Reshaping a nanobody against a DUF1048 protein

The target was a DUF1048 domain-containing protein from Paenibacillus: MSINDIIVGKKKWRAHVSRVKALPQDYQIVYKEIQKYLFKVGTVELTDWTGLLSGIIDLFEEGAVLGKGVFEVTGSDVAAFCDDLIKDSNT

The starting nanobody, numbered sequentially along its chain, was: EVQLVESGGGLVQPGGSLRLSCVGSGRFRYLSTMGWYRQAPGQEPEFLARISRLDVTEYADSVKGRFTISRDLAKSTVYLQMDYLKPEDTAVYYCNADLSWLGRDAWGQGTQVTVSS

Structure prediction before any mutation:
């Protein structure tokens, strides 16, 4: 991991915080729960972590622009949503 | 590692139809925008269609009204329905999973479509 990779990672994290704060409150609450859940299950490699969170934020921004509530995007079972995201045919 | 396998290509007469399938496997495939591209010999790759994670679709003007992209998340499959095929649609068709925020894309190996005149 290079120094440039560390700097890029910090920039992405700050951008993630800013993007999440711009979401409707229901999306922000669920995003935080997703972060906690994915961290606890411990199956996401560190190198994929910031990218996975970026993908979730992209999805939530799209849902918000479309006027959907957060559970219309994730379904009511957020843990099942997370499990589907990280399911790997190679494990 | 996301892996994509295309199928459904073949030989078809002008005016005919084909349905391409792209079966995906691997981690994070459900977060990707999926797309179809084609490349004829000596040509640059051409964007055809994409479908977002929330089923928002976009088409290239050259195929709008003739091609339809859809997905079945339960089967991890993306489809390209191609109607009113023309000889100029002859190309290798590629499926793409856009995971650029992870610093990578996934591509299939392609399926040949030949529209004979």
């Amino acid at each position: 991991m290079s120094i440039n990779d560390i700097i890029v990672g910090k920039k992405k994290w700050r951008a993630h915080v800013s993007r999440v704060k711009a979401l409707p409150q229901d999306y922000q609450i669920v995003y935080k729960e997703i972060q906690k859940y994915l961290f606890k299950v411990g199956t996401v490699e560190l190198t994929d972590w910031t990218g996975l969170l970026s993908g979730i934020i992209d999805l939530f921004e799209e849902g918000a622009v479309l006027g959907k509530g957060v559970f219309e995007v994730t379904g009511s079972d957020v843990a099942a949503f997370c499990d589907d995201l990280i399911k790997d045919s190679n494990t | 590692e996301v892996q994509l396998v295309e199928s459904g290509g073949g030989l078809v007469q002008p005016g005919g139809s084909l349905r391409l399938s792209c079966v995906g496997s691997g981690r994070f495939r459900y977060l990707s925008t999926m797309g179809w591209y084609r490349q004829a010999p000596g040509q640059e790759p051409e964007f055809l269609a994409r479908i977002s994670r929330l089923d928002v679709t976009e088409y290239a003007d050259s195929v709008k009204g003739r091609f339809t992209i859809s997905r079945d998340l339960a089967k991890s499959t993306v489809y390209l329905q191609m109607d009113y095929l023309k000889p100029e649609d002859t190309a290798v068709y590629y499926c793409n999973a856009d995971l650029s925020w992870l610093g990578r894309d996934a591509w299939g190996q392609g399926t040949q479509v030949t529209v004979s005149s």

The site comprised a helical face of the target, from Asp48 to Leu66, together with the loop around Thr43 and the stretch around Leu85 to Asp88. All structures and changes in binding were computed, and none was checked by experiment. Each variant was compared with its parent, the best design up to that point.

The first replacement was V56D in CDR2, where the valine rested against the target's Leu66. Predicted binding dropped, and no reliable pose emerged. A carboxylate was probably a poor neighbour for a leucine.

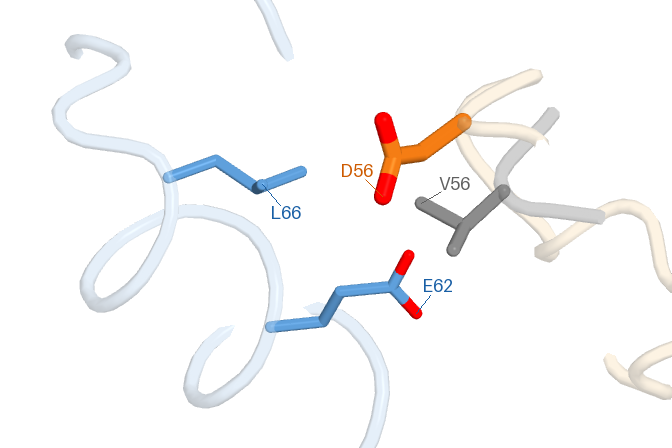
V56D near the target's Glu62 and Leu66, with the old side chain gray, the new one orange and target residues blue. Only one of the repeated predictions is pictured each time, with dashes for its possible hydrogen bonds; the text counts only contacts that most of the models share.

L54F changed a CDR2 leucine that lay against the target's Leu59, Glu62 and Leu66. In the model it weakened the interaction, leaving the pose uncertain. The rigid ring may have fitted this surface less well than a branched chain.

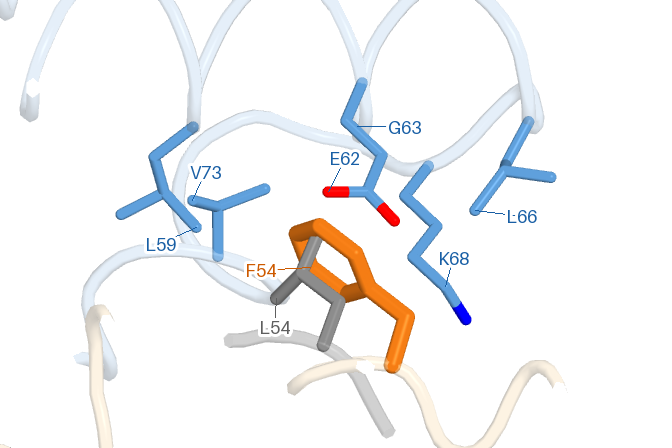
L54F with the target's Leu59, Glu62 and Leu66.

F28Y added a hydroxyl to a CDR1 ring that touched the target's Asp48 and Leu52, while its backbone hydrogen-bonded to Leu85. Predicted affinity moved sharply upward, and this variant became the parent. Tyr28 kept those contacts and gained a hydrogen bond to Asp48, which the binder's Leu102 now touched too. The hydroxyl may have helped organize this region, though that bond did not persist in later models.

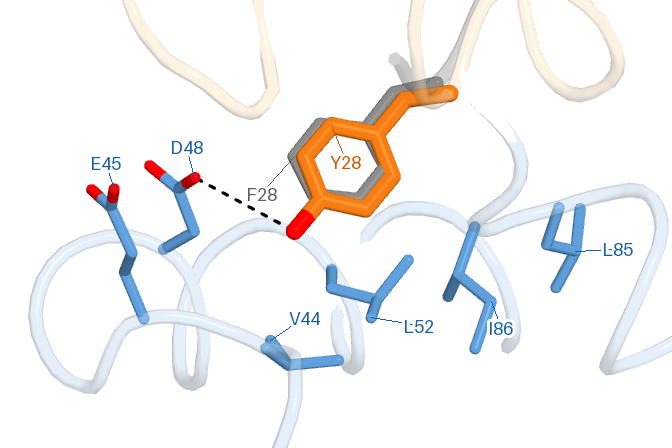
F28Y with the target's Asp48, Leu52 and Leu85.

R104E reversed the charge of a CDR3 arginine that formed a salt bridge with the target's Asp48. This sequence was predicted to bind far more loosely. Glu104 found no lasting partner, and the binder's Leu102 also lost Asp48. Attraction had presumably given way to repulsion.

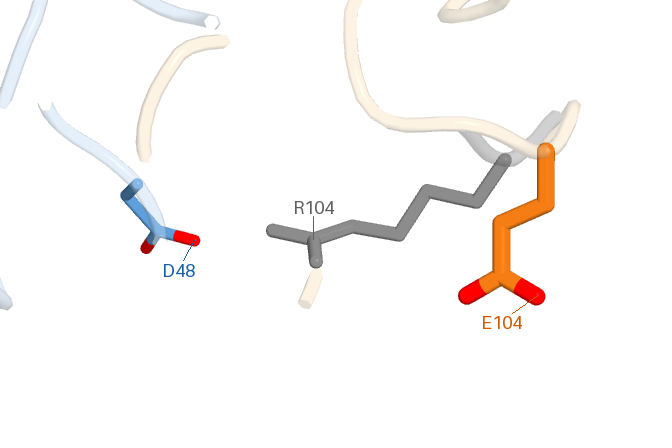
R104E with the target's Asp48.

W101F shrank a CDR3 ring lying over the target's Gly51, Leu52 and Gly55. Modelled binding went up, and the replacement was kept. Phe101 touched only Gly55, so the contacts did not explain the gain; perhaps the smaller ring sat more easily against the helix.

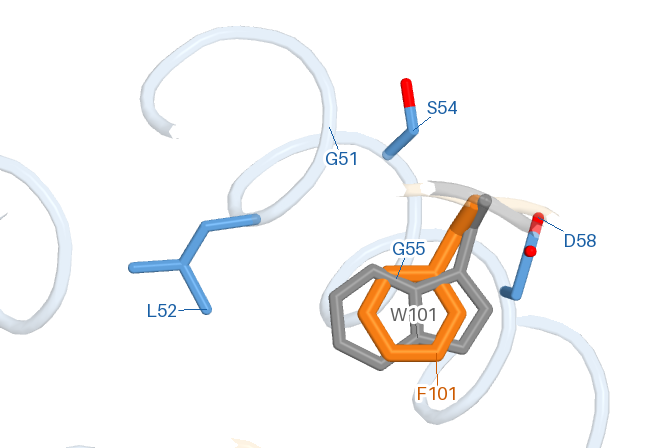
W101F with the target's Gly51, Leu52 and Gly55.

Next came Y30G with D105Q. The binder's Tyr30 leaned on the target's Asp84, while Asp105 had no regular partner. Predicted binding held about steady, so the parent stayed. Gly30 only grazed the target's Leu85 and Gln105 remained unengaged, suggesting that neither original side chain was essential.

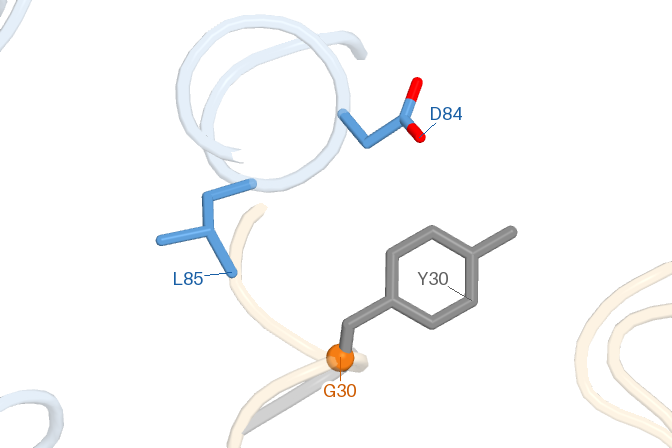
Y30G with the target's Asp84 and Leu85.

G26I came with R53M. The binder's Gly26 brushed the target's Asp88 and Ser89, and Arg53 lay against Leu59. The pair greatly weakened the modelled interaction. Met53 touched the target's Asp58 and Leu59, while Ile26 skimmed Asp88. The binder's Arg27 gained a salt bridge to Asp48 but lost its hydrogen bonds to Thr43 and Ile86. That rearrangement may have been costly, though neither replacement could be singled out.

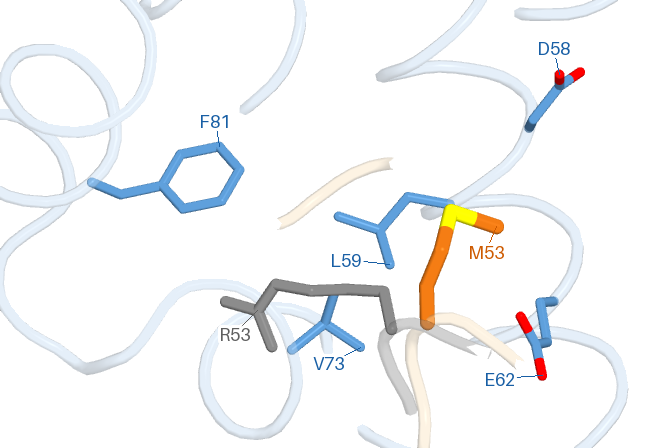
R53M with the target's Asp58, Leu59 and Phe81.

Y28F was combined with L54R. Tyr28 contacted the target's Asp48, Leu52 and Leu85, and Leu54 now reached Val73 as well as Leu59, Glu62 and Leu66. Computed affinity moved far downward, with no dependable pose. A charge in that largely hydrophobic patch was a plausible cause, but the two replacements were not separated here.

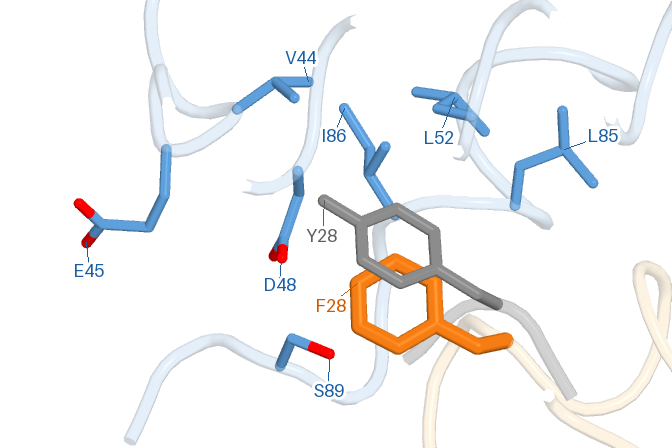
Y28F, laid onto the parent's pose, with the target's Asp48, Leu52 and Leu85.

G26N and L54P changed the glycine beside the target's Asp88 and the leucine on the Leu59 patch. The variant was predicted to bind much more loosely and could not be placed with confidence. Either proline's constrained backbone or the loss of glycine's freedom could have distorted a loop.

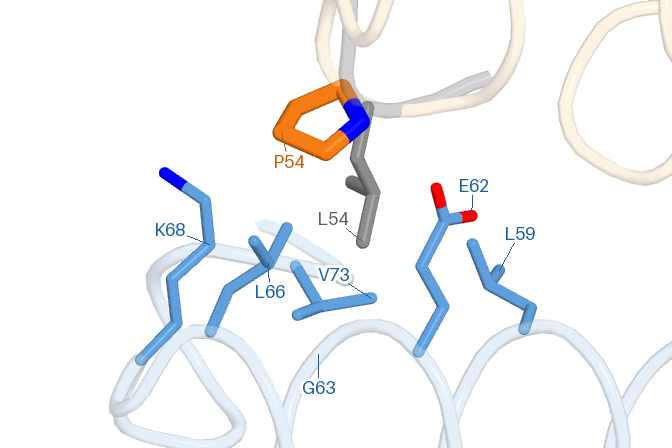
L54P, laid onto the parent's pose, with the target's Leu59, Leu66 and Val73.

Y30G on its own removed the ring touching the target's Asp84. Predicted binding stayed roughly put, and the parent was retained. Gly30 again grazed the target's Leu85, and the binder's Arg29 came near the similarly charged Lys87. The ring seemed to offer little net benefit.

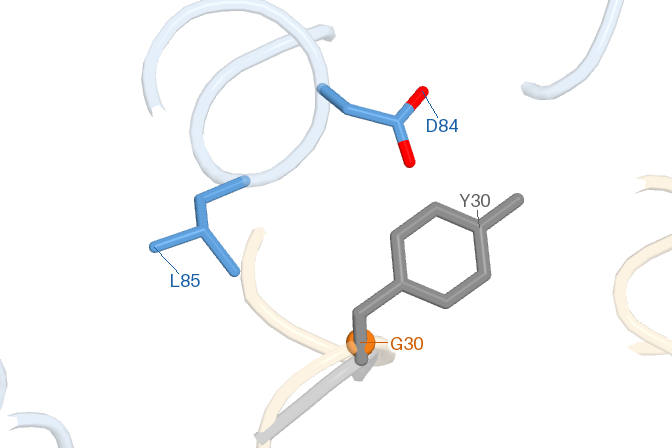
Y30G alone, with the target's Asp84 and Leu85.

R27N shortened a CDR1 arginine that hydrogen-bonded to the target's Thr43, at both side chain and backbone, and to the backbone of Ile86. Binding fell steeply, according to the model. Asn27 merely rested on the target's Asp88, and the binder's Leu102 and Arg104 both lost Asp48. Arginine's reach probably anchored more than its own loop.

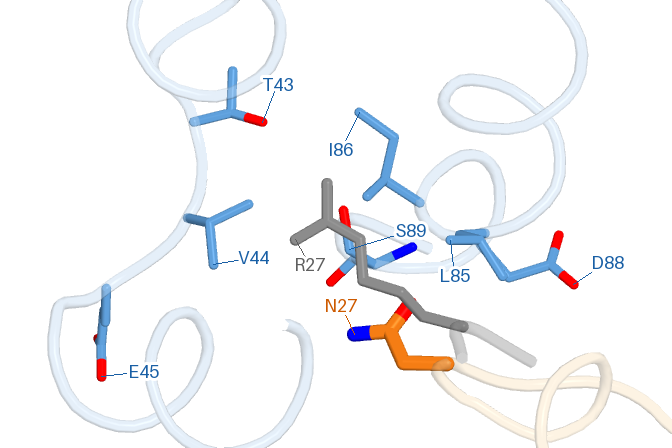
R27N with the target's Thr43, Ile86 and Asp88.

D55G removed a CDR2 side chain with no consistent target contact. It left the predicted interaction essentially alone and was not adopted. The glycine made no lasting contact either, as expected for a position outside the interface.

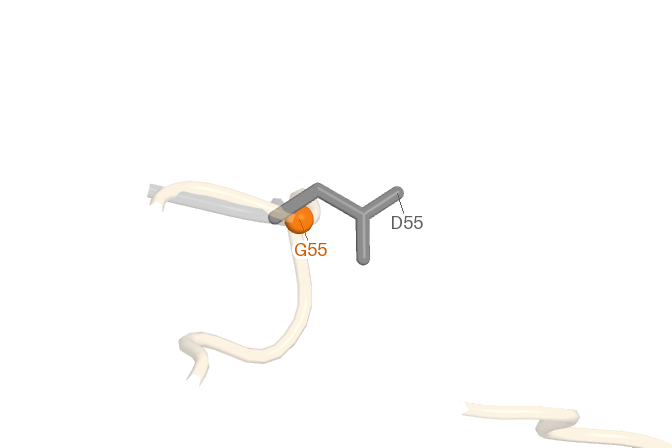
D55G, with no target residue near enough to draw.

R27Y and L31W put aromatic rings in place of the arginine at the target's Thr43 and Ile86, and of a leucine nestled among its Gly55, Ile56, Leu59 and Leu85. Predicted affinity moved far downward, and no convincing pose was found. Lost hydrogen bonds, crowding by tryptophan, or both could have been responsible.

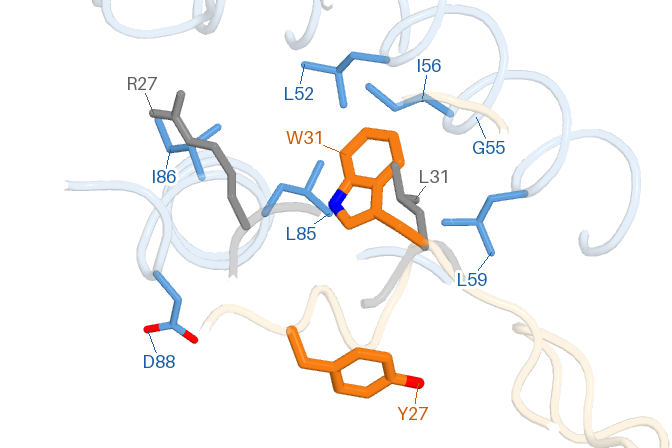
R27Y and L31W, laid onto the parent's pose, with the target's Gly55, Leu59, Leu85 and Ile86.

G26Y with L54Y placed tyrosines at the glycine near the target's Asp88 and the leucine between its Leu59 and Leu66. This sequence bound far more loosely in the model, without a settled pose. The result echoed L54F, although position 26 may have contributed.

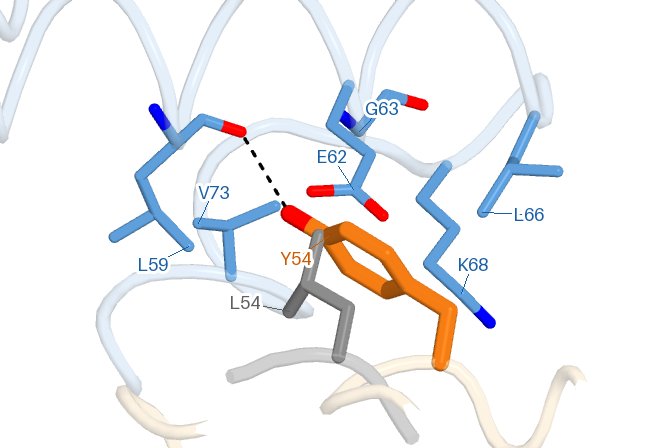
L54Y with the target's Leu59, Glu62 and Leu66.

G26H changed only the glycine that skimmed the target's Asp88 and Ser89. Predicted binding went down. His26 hardly touched Ser89, and although the binder's Tyr28 gained contact with Ile86, Arg27 lost a hydrogen bond to Thr43. A side chain at position 26 seemed to disturb the neighbouring arginine.

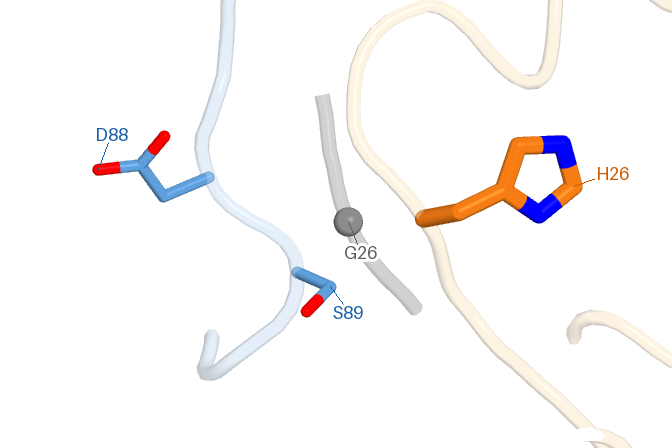
G26H with the target's Asp88 and Ser89.

R27I put a hydrophobic side chain in place of the arginine bonded to the target's Thr43 and Ile86. Modelled binding dropped. Ile27 made no sustained contact. The binder's Tyr28 and Phe101 picked up Ser89 and Ser54 respectively, but Tyr28 lost Asp48 and its backbone bond to Leu85, and Arg104 lost its salt bridge. Without the arginine, the nanobody apparently shifted.

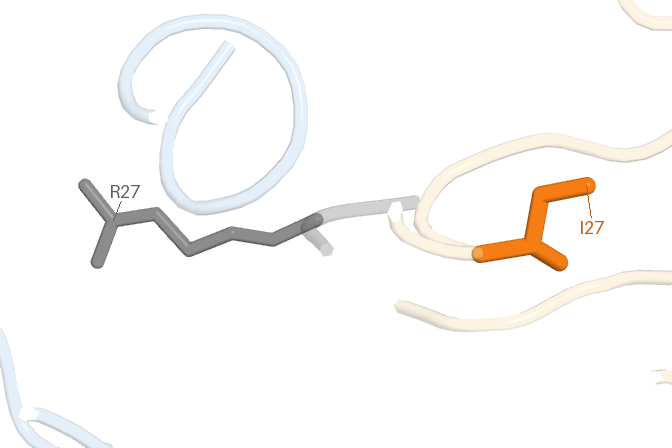
R27I, with the old binder laid onto the new pose and no target residue near enough to draw.

L31M and F101I altered two binder residues that both touched the target's Gly55, with Leu31 also meeting Ile56, Leu59 and Leu85. Together they severely weakened the predicted interaction, and the pose became unreliable. Both were still hydrophobic, so shape probably mattered at one position or both.

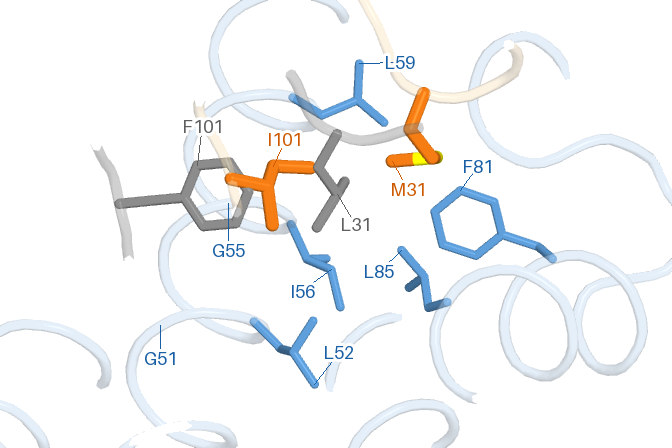
L31M and F101I with the target's Gly55, Leu59 and Leu85.

Y30G was then paired with D55G, removing the ring on the target's Asp84 and the unengaged CDR2 aspartate. Predicted affinity moved upward, and both were carried forward, although neither had helped alone. The glycines made almost no contact themselves. The binder's Arg27, however, now lay against Thr43 and Asp88, and Arg29 hydrogen-bonded to the backbone of Lys87. Added flexibility may have let the loops settle.

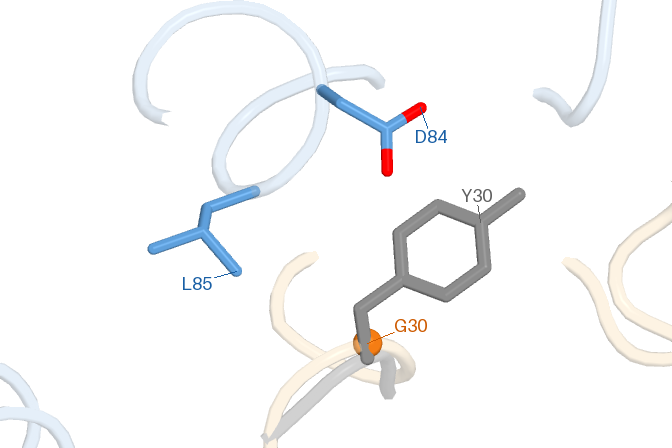
Y30G, made together with D55G, with the target's Asp84 and Leu85.

Y28F took the hydroxyl off the ring that lay against the target's Asp48 and Leu52. The variant was predicted to bind about as tightly, and the parent stayed. Phe28 kept both contacts and the backbone bond to the target's Leu85. Whatever the hydroxyl had contributed earlier, it appeared dispensable in this background.

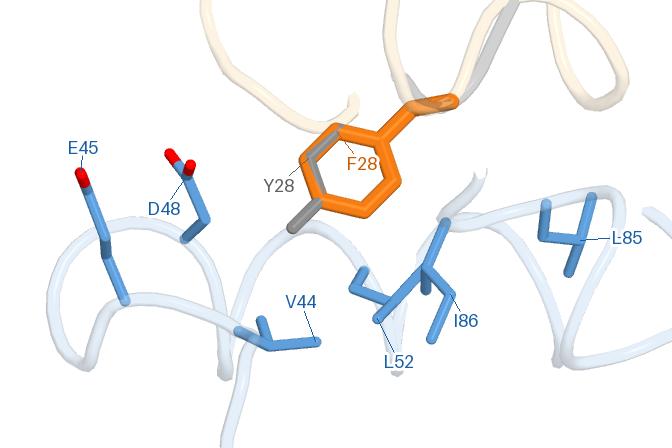
Y28F with the target's Asp48, Leu52 and Leu85.

The best design carried F28Y, Y30G, D55G and W101F. It had a confidently modelled interface and was predicted to bind far better than the starting nanobody: EVQLVESGGGLVQPGGSLRLSCVGSGRYRGLSTMGWYRQAPGQEPEFLARISRLGVTEYADSVKGRFTISRDLAKSTVYLQMDYLKPEDTAVYYCNADLSFLGRDAWGQGTQVTVSS

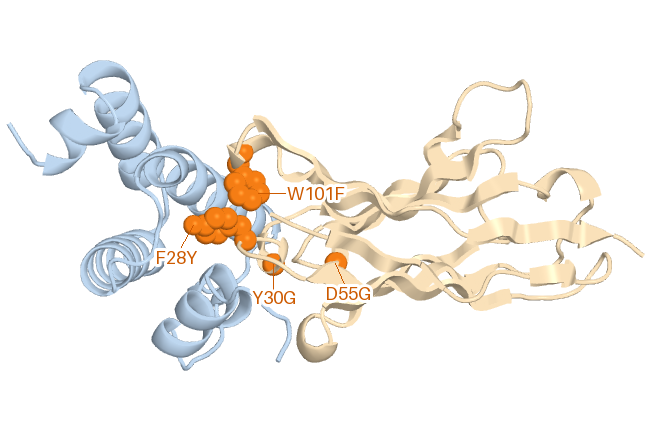
The final complex, with the target pale blue, the binder pale orange and the side chains that differ from the start as orange spheres.

So what did this target want? The predictions favored two arginines on the binder: Arg27 to hydrogen-bond with the target's Thr43 and Ile86, and Arg104 to pair with its Asp48. They favored an aromatic ring at position 28 against the target's Leu52, with tyrosine better at first and phenylalanine its equal later, and phenylalanine over tryptophan at position 101, against the target's Gly55. Leu54 and Val56 suited the hydrophobic patch around the target's Leu59 and Leu66, with the binder's Ser52 bonding to Glu62. Leu31 and Arg53 were also retained, though each was changed only alongside another residue.

Glycine was preferred at position 26, and at positions 30 and 55 when the two came together. The predictions argued against an acid at 56 or 104, bulk at 26, a ring at 54, and giving up the long, charged side chain at 27.